The target is an EthD domain-containing protein from Bacillales.

Target sequence: MAKFIVLYEEPNDKDGFEKHYMDVHIPLVNELPDIKRTSLDRVVNADNAKSAFYLHVEIEYEDLATLNASLSSPAGQKVKEDAVNLAPFLQAPPQILITD

Starting antibody Fv, with heavy (HC) and light (LC) chains each numbered sequentially: VH: QVQLQESGPGLVKPSETLSLTCAVSGYSISSGYLWGWIRQPPGKGLEWIGSIYYTGSAYYNPSLKSRVTISVDTSKNQFSLKLSSVTAADTAVYYCAGAEVLGQSKINWGQGTLVTVSS VL: QSVLTQPPSVSAAPGQKVTISCSGSSSNIGKRGVSWYQQLPGTAPKLLIYDNDDRASGIPDRFSGSKSGTSATLGITGLQTGDEADYYCGTSEKGTPGVFGGGTKLEIK

Co-folded model of the target and the binder:
Amino acid sequence: MAKFIVLYEEPNDKDGFEKHYMDVHIPLVNELPDIKRTSLDRVVNADNAKSAFYLHVEIEYEDLATLNASLSSPAGQKVKEDAVNLAPFLQAPPQILITD
Amino acid sequence: QVQLQESGPGLVKPSETLSLTCAVSGYSISSGYLWGWIRQPPGKGLEWIGSIYYTGSAYYNPSLKSRVTISVDTSKNQFSLKLSSVTAADTAVYYCAGAEVLGQSKINWGQGTLVTVSS
Amino acid sequence: QSVLTQPPSVSAAPGQKVTISCSGSSSNIGKRGVSWYQQLPGTAPKLLIYDNDDRASGIPDRFSGSKSGTSATLGITGLQTGDEADYYCGTSEKGTPGVFGGGTKLEIK
């Protein structure tokens, strides 16, 4: 199984981030093809972290090839494009991990 | 873990407004869930009425959307249903529900409350 | 009427196996996770399976789920009289987060 993991640091505008994220970004993520499982978790503590993390999102796929195909799809492009609309609310770009 | 409890009148007169509240406990209403209402007429299947993010953005079943309003009150950790202009066809068990905002395949159900529309 | 299609009923003897089908479309089952619910008479639906094939906590492994293309299947082995219930599949679709099948009545004969 392969995972696409997104870590958001504390937004500089929490209310703006939350509204856009829930109303616009989440619906776009839910259109990604071939998702096996998802999770969205709010960070409550982080030991030895150099950042004030806020939100952890995980999208699981059957394998890395399926993950890459999903992210390269038209739906994947819409998610990537909307990340630009989140930037005004954030202090830093989200950190992205791909695991296999 | 998350617990949902419906409240409201069990009897509503035709042409009036059905009004229900769902109290959410064990979890914050603003914590990554989509909240909603499902109904089941006696002896029939499940019908999704609508849902709401804690941000106030709502989605409604097209067959009902002209008559339905769902609202959230984050200060009370509650969300509500109003269904206007009811008829006998609106008699059903009403469930409040919650699903994680990503995927939305895993529904947590309330106990259900019967609402009868009768003169 | 219902967006997802299920057979109205299935039946089998105790100890046997049944499958319940759920047919949808590319806009729902084809790209969204499928769940299955058991409803005993007079009770709220109980989650059995979510994300196509994951068992909910406390659900025995004789309940299984699968998805292929735009269809999903609930499998029940080792049937017991207590399994007699209505079974619903559910998923989501763009703009419609609550998409259900019409339900299947399981009779144990």

All structures and binding effects described here were predicted by computer, not measured.

When Y to W at HC position 53 and G to V at HC position 103 were introduced into the starting template, predicted binding was greatly weakened. HC Y53 had rested against target M22, and the HC G103 backbone had hydrogen-bonded to target N30. The variant could not be placed reliably on the target. Both changes added bulk, so crowding was plausible at either site.

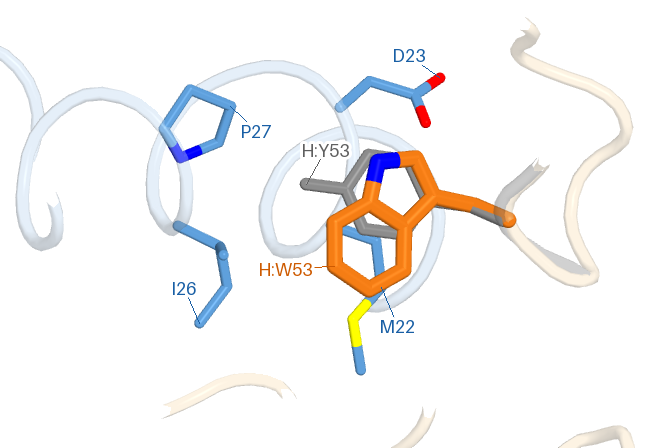
Y to W at HC position 53, overlaid on the earlier pose near target M22, D23 and I26, with the old side chain gray, the new one orange and target residues blue. The close-ups each come from a single predicted structure, whose polar contacts are dashed; the text follows the consensus of the predictions, so the two can differ.

Changing T to S at HC position 55 and R to Y at LC position 32 sharply reduced predicted target engagement, leaving no dependable pose. HC T55 had lain against target E18 and K19, while LC R32 had formed a salt bridge with target E31 and a hydrogen bond to the N30 backbone. Serine lacks threonine's methyl group and tyrosine cannot form that salt bridge, so either could have mattered.

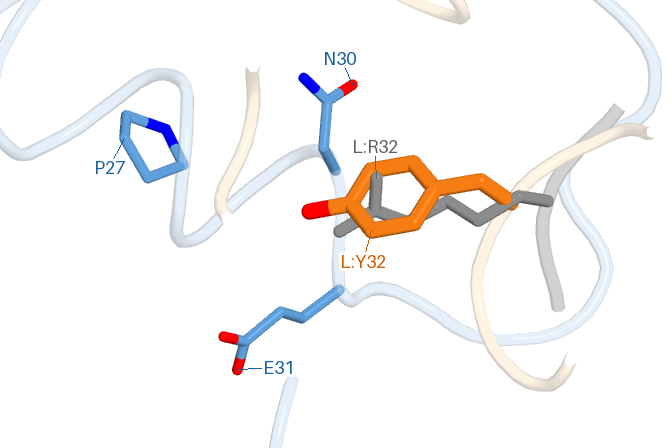
R to Y at LC position 32, with target P27, N30 and E31.

The predicted outcome for Y to R at HC position 54 with Q to G at HC position 104 was a large loss against the template. HC Y54 had hydrogen-bonded to target E18, whereas HC Q104 had only grazed target N30. Arginine might have paired with E18, but target K19 and R42 put positive charge nearby. With the variant's position uncertain, repulsion remained a guess.

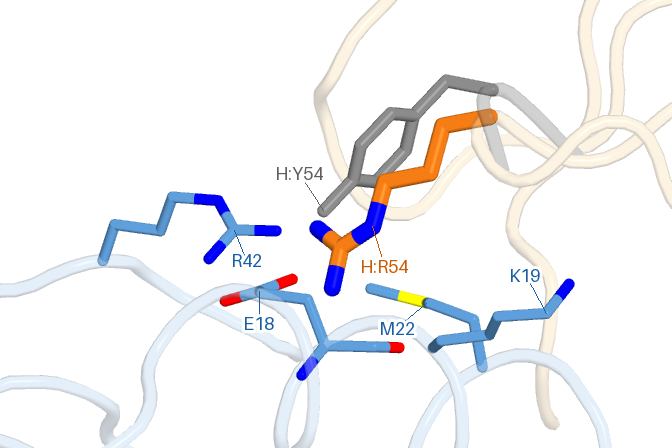
Y to R at HC position 54, overlaid on the earlier pose near target E18, K19 and R42.

With Y to N at HC position 54 and K to Y at LC position 94, predicted binding fell far below the template's, and no convincing complex emerged. The shorter asparagine may not have reached target E18. LC K94 had lain against the acidic target E31, and tyrosine removed a positive charge there.

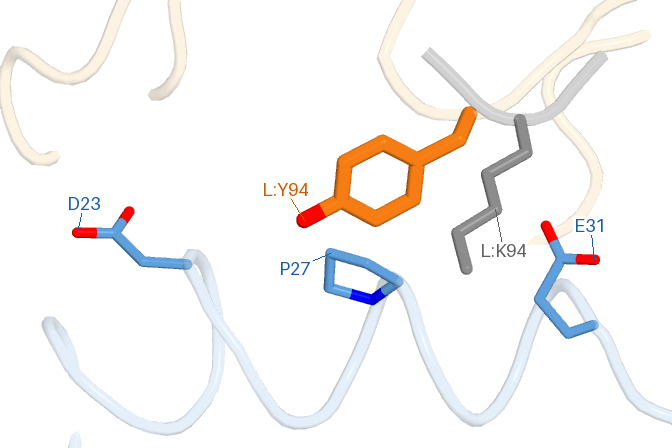
K to Y at LC position 94, with target D23, P27 and E31.

The modelled effect of V to E at HC position 101 and K to R at LC position 94 was a steep drop in engagement, without a trustworthy pose. HC V101 had nestled against M22 and I26 on a target helix, its backbone bonded to N30. Placing a carboxylate on that nonpolar patch seemed the likelier problem, although the charge-preserving LC change was not tested alone.

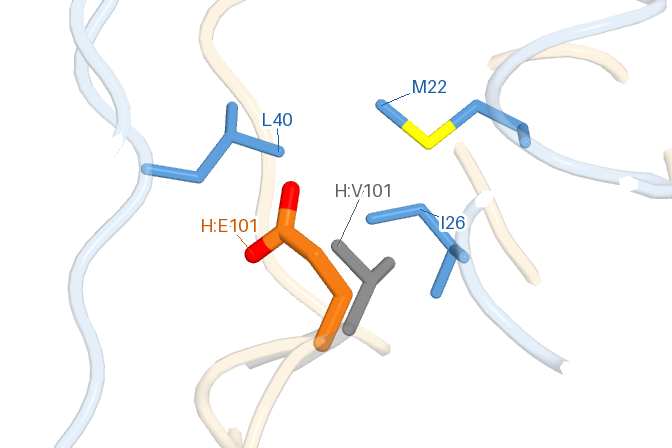
V to E at HC position 101, with target M22, I26 and L40.

For L to N at HC position 102 with D to E at LC position 53, the predicted result was a heavy loss. HC L102 had fitted between helical I26 and V29 and strand residue T38 of the target, with a backbone hydrogen bond to T38. LC D53 had made no lasting contact. The variant had no clear binding position, plausibly because a polar amide suited this largely hydrophobic site poorly.

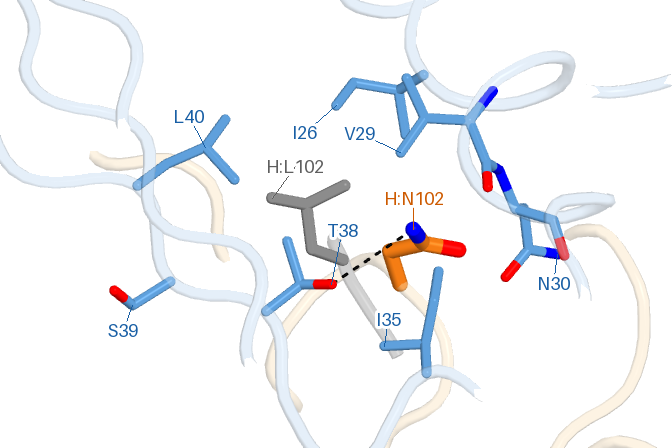
L to N at HC position 102, with target I26, V29, N30, T38 and L40.

When G to Y at HC position 32 and Y to G at HC position 59 were introduced, predicted binding improved. HC G32 had only skimmed target L40 and R42. The new tyrosine bridged helix and strands, contacting target E18, Y21, M22, L40, R42 and L55 and hydrogen-bonding to E18. HC Y53 gained hydrogen bonds to target E18 and R42, while HC Y54 lost its bond to E18. Position 59 gave up only a faint touch on target D23, so filling space at position 32 was the likelier benefit. Both changes entered the template.

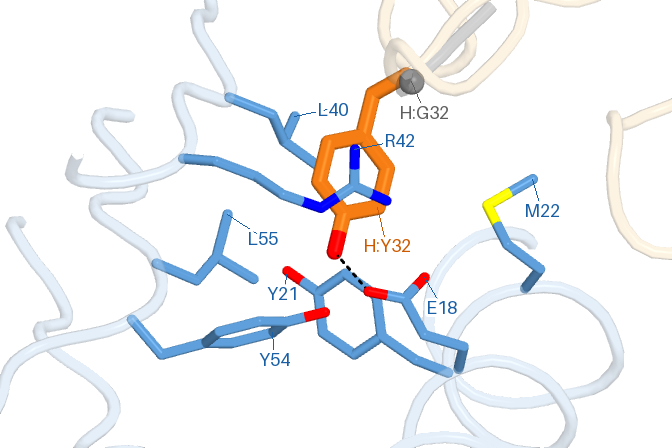
G to Y at HC position 32, with target E18, Y21, M22, L40, R42 and L55.

Changing S to E at HC position 31 and V to T at HC position 101 left predicted engagement far below the new template's, with the pose unresolved. HC S31 had brushed target R42, a possible partner for glutamate. Threonine kept valine's shape but brought a hydroxyl to target M22 and I26, which may have been costly, as with the earlier polar replacement there.

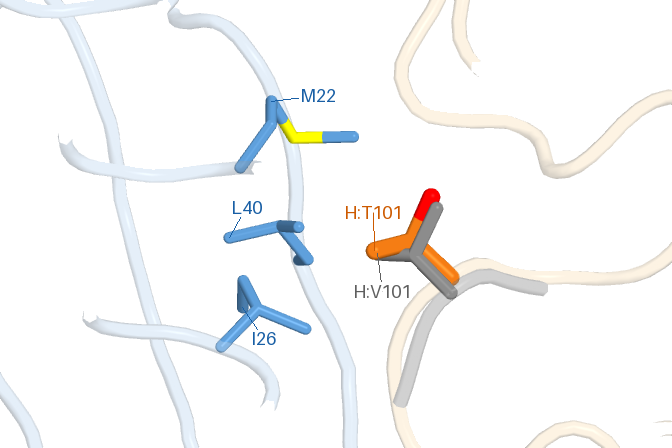
V to T at HC position 101, with target M22, I26 and L40.

The predicted outcome for S to I at HC position 30 with Y to N at HC position 32 was a loss. Position 30 lost its backbone hydrogen bond to target R42, and HC N32 reached only target L40, through side-on contact and a bond to its backbone. HC Y53 lost its bonds to target E18 and R42, and HC L102 left L40. New bonds from HC Y54 to target E18 and HC T55 to target D23, plus LC D51 contact with target R37, apparently did not compensate.

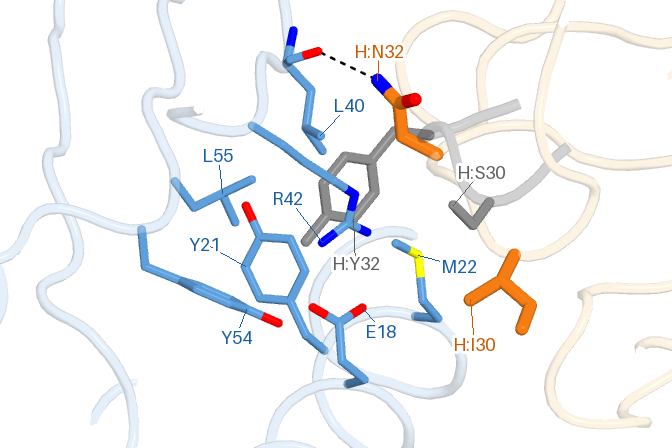
Y to N at HC position 32 and S to I at HC position 30, with target E18, M22, L40 and R42.

Once S to N at HC position 31 and Q to R at HC position 104 were introduced, modelled binding weakened. HC N31 grazed target R42 just as serine had, and HC R104 settled against target I35 in place of glutamine's slight contact with N30. HC Y53 lost its hydrogen bond to target R42, which may have contributed, but the contacts gave no clear explanation.

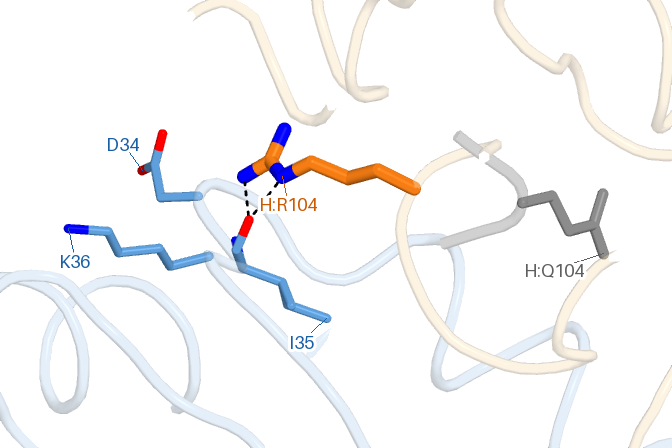
Q to R at HC position 104, with the old binder overlaid on the new pose near target D34, I35 and K36.

The computed effect of S to T at HC position 30 and L to W at HC position 102 was a severe reduction in engagement. The HC S30 backbone had bonded to target R42, which threonine could in principle also do. HC L102 had been surrounded by target I26, V29, N30, T38 and L40, and tryptophan was probably too large there, though no reliable pose was available to confirm it.

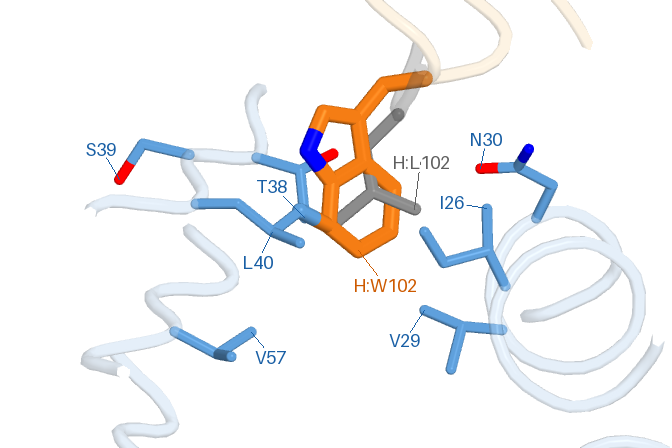
L to W at HC position 102, with target I26, V29, T38 and L40.

For Y to G at HC position 32 with R to H at LC position 32, the predicted result was a large loss, and the complex was poorly defined. Glycine removed the ring spanning target E18, M22 and L40, while the shorter, mostly neutral histidine was unlikely to keep the salt bridge to target E31. The starting design had been placed with HC G32, suggesting that glycine was not the whole cause.

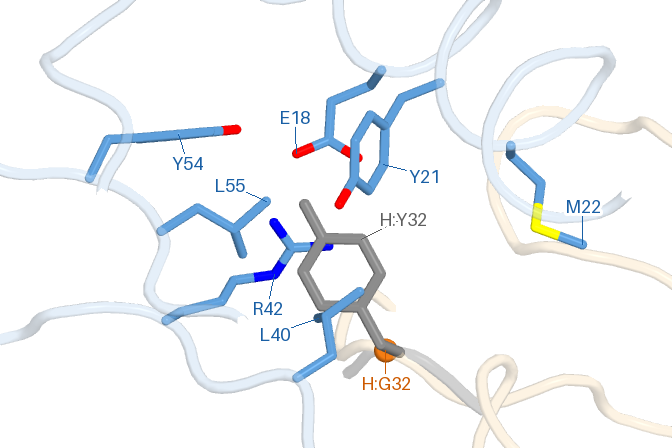
Y to G at HC position 32, with target E18, Y21, M22, L40 and R42.

When L to F at HC position 102 and R to Y at LC position 32 were introduced, predicted binding was much weaker, with no credible pose. Phenylalanine kept the nonpolar character that target I26, V29 and L40 seemed to suit, but its rigid ring may have fitted badly. The LC change also removed the charge facing target E31, so the causes could not be separated.

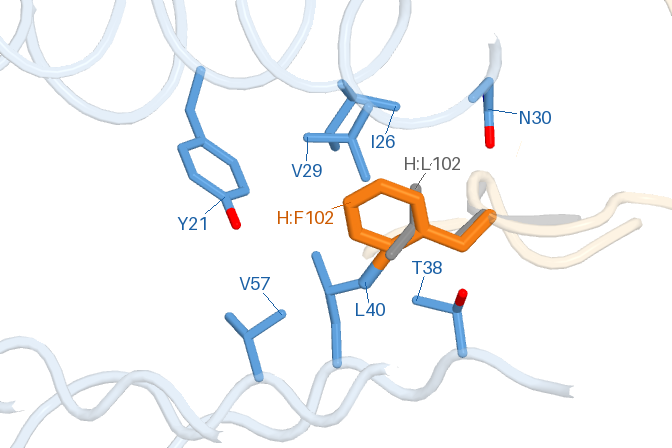
L to F at HC position 102, with target I26, V29, T38 and L40.

Changing Y to L at HC position 32 and Y to P at HC position 53 greatly increased predicted engagement. HC L32 kept contact with target M22, L40 and R42 but gave up the bond to E18. HC P53 lost tyrosine's bonds to target E18 and R42 and only brushed M22 and D23. Meanwhile, HC Y54 regained its bond to target E18, and HC T55 settled against K19 and M22. Proline may have reshaped the loop or made room for its neighbours. Both changes were carried into the template.

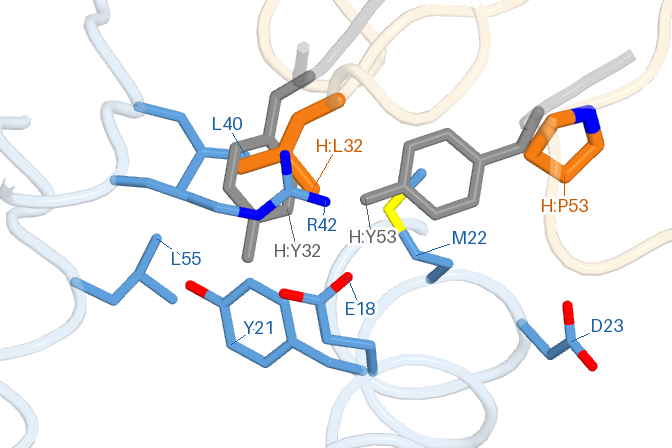
Y to L at HC position 32 and Y to P at HC position 53, with target E18, M22, D23, L40 and R42.

The predicted outcome for S to T at HC position 30 with L to Y at HC position 32 was a gain. HC T30 kept the backbone bond to target R42. HC Y32 retained leucine's contacts, added packing against target E18 and L55, and hydrogen-bonded to E18 and R42, while HC T55 gained contact with E18. The tyrosine's reach probably helped, and its return suggested that proline had driven the preceding gain, although neither was isolated. Both changes were kept.

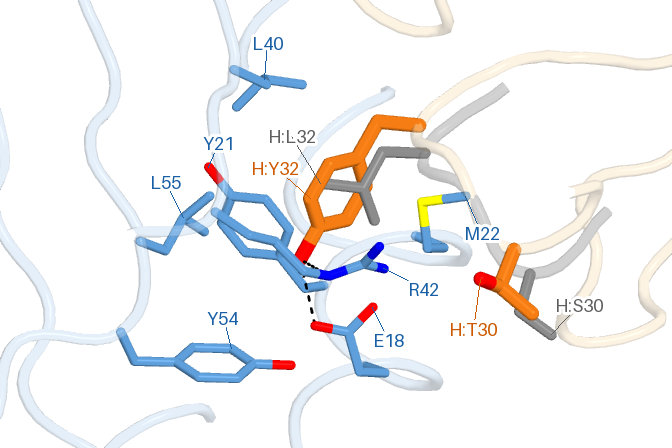
L to Y at HC position 32 and S to T at HC position 30, with target E18, M22, L40, R42 and L55.

That variant was the best overall, with a confidently modelled interface and far better predicted binding than the start. It differed from the start by HC T30, Y32, P53 and G59.

Final sequence: VH: QVQLQESGPGLVKPSETLSLTCAVSGYSITSYYLWGWIRQPPGKGLEWIGSIPYTGSAGYNPSLKSRVTISVDTSKNQFSLKLSSVTAADTAVYYCAGAEVLGQSKINWGQGTLVTVSS VL: QSVLTQPPSVSAAPGQKVTISCSGSSSNIGKRGVSWYQQLPGTAPKLLIYDNDDRASGIPDRFSGSKSGTSATLGITGLQTGDEADYYCGTSEKGTPGVFGGGTKLEIK

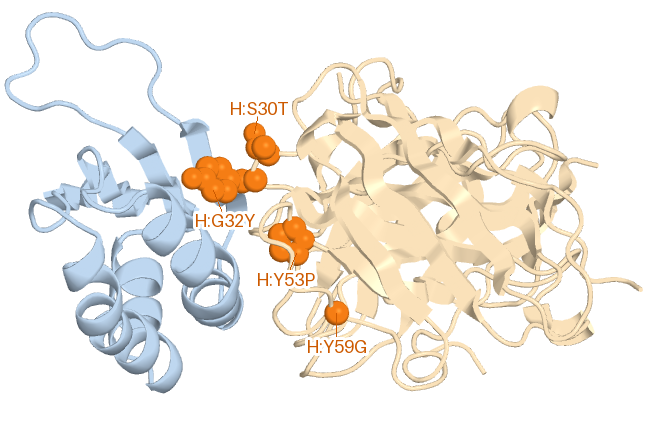
The final complex, with the target pale blue, the binder pale orange and side chains differing from the start as orange spheres.

The predictions favored a large side chain with a nonpolar body at HC position 32, covering target M22 and L40, preferably tyrosine, whose hydroxyl could reach E18 and R42. They favored proline at HC position 53, with HC Y54 and T55 against the target helix around E18 and the HC T30 backbone bonded to target R42. On target I26 and its neighbours, they favored aliphatic HC V101 and L102, with the backbone of HC positions 101 to 103 bonded to target N30 and T38. The best design also kept complementary charges: LC K31, R32 and K94 at target E31, and LC D54 at target R37.

The predictions argued against polar residues at HC positions 101 and 102, aromatic rings at HC position 102, small residues at HC position 32, and replacing HC Y54 or LC R32. Because every change was tested with a partner, each of these preferences remained an inference.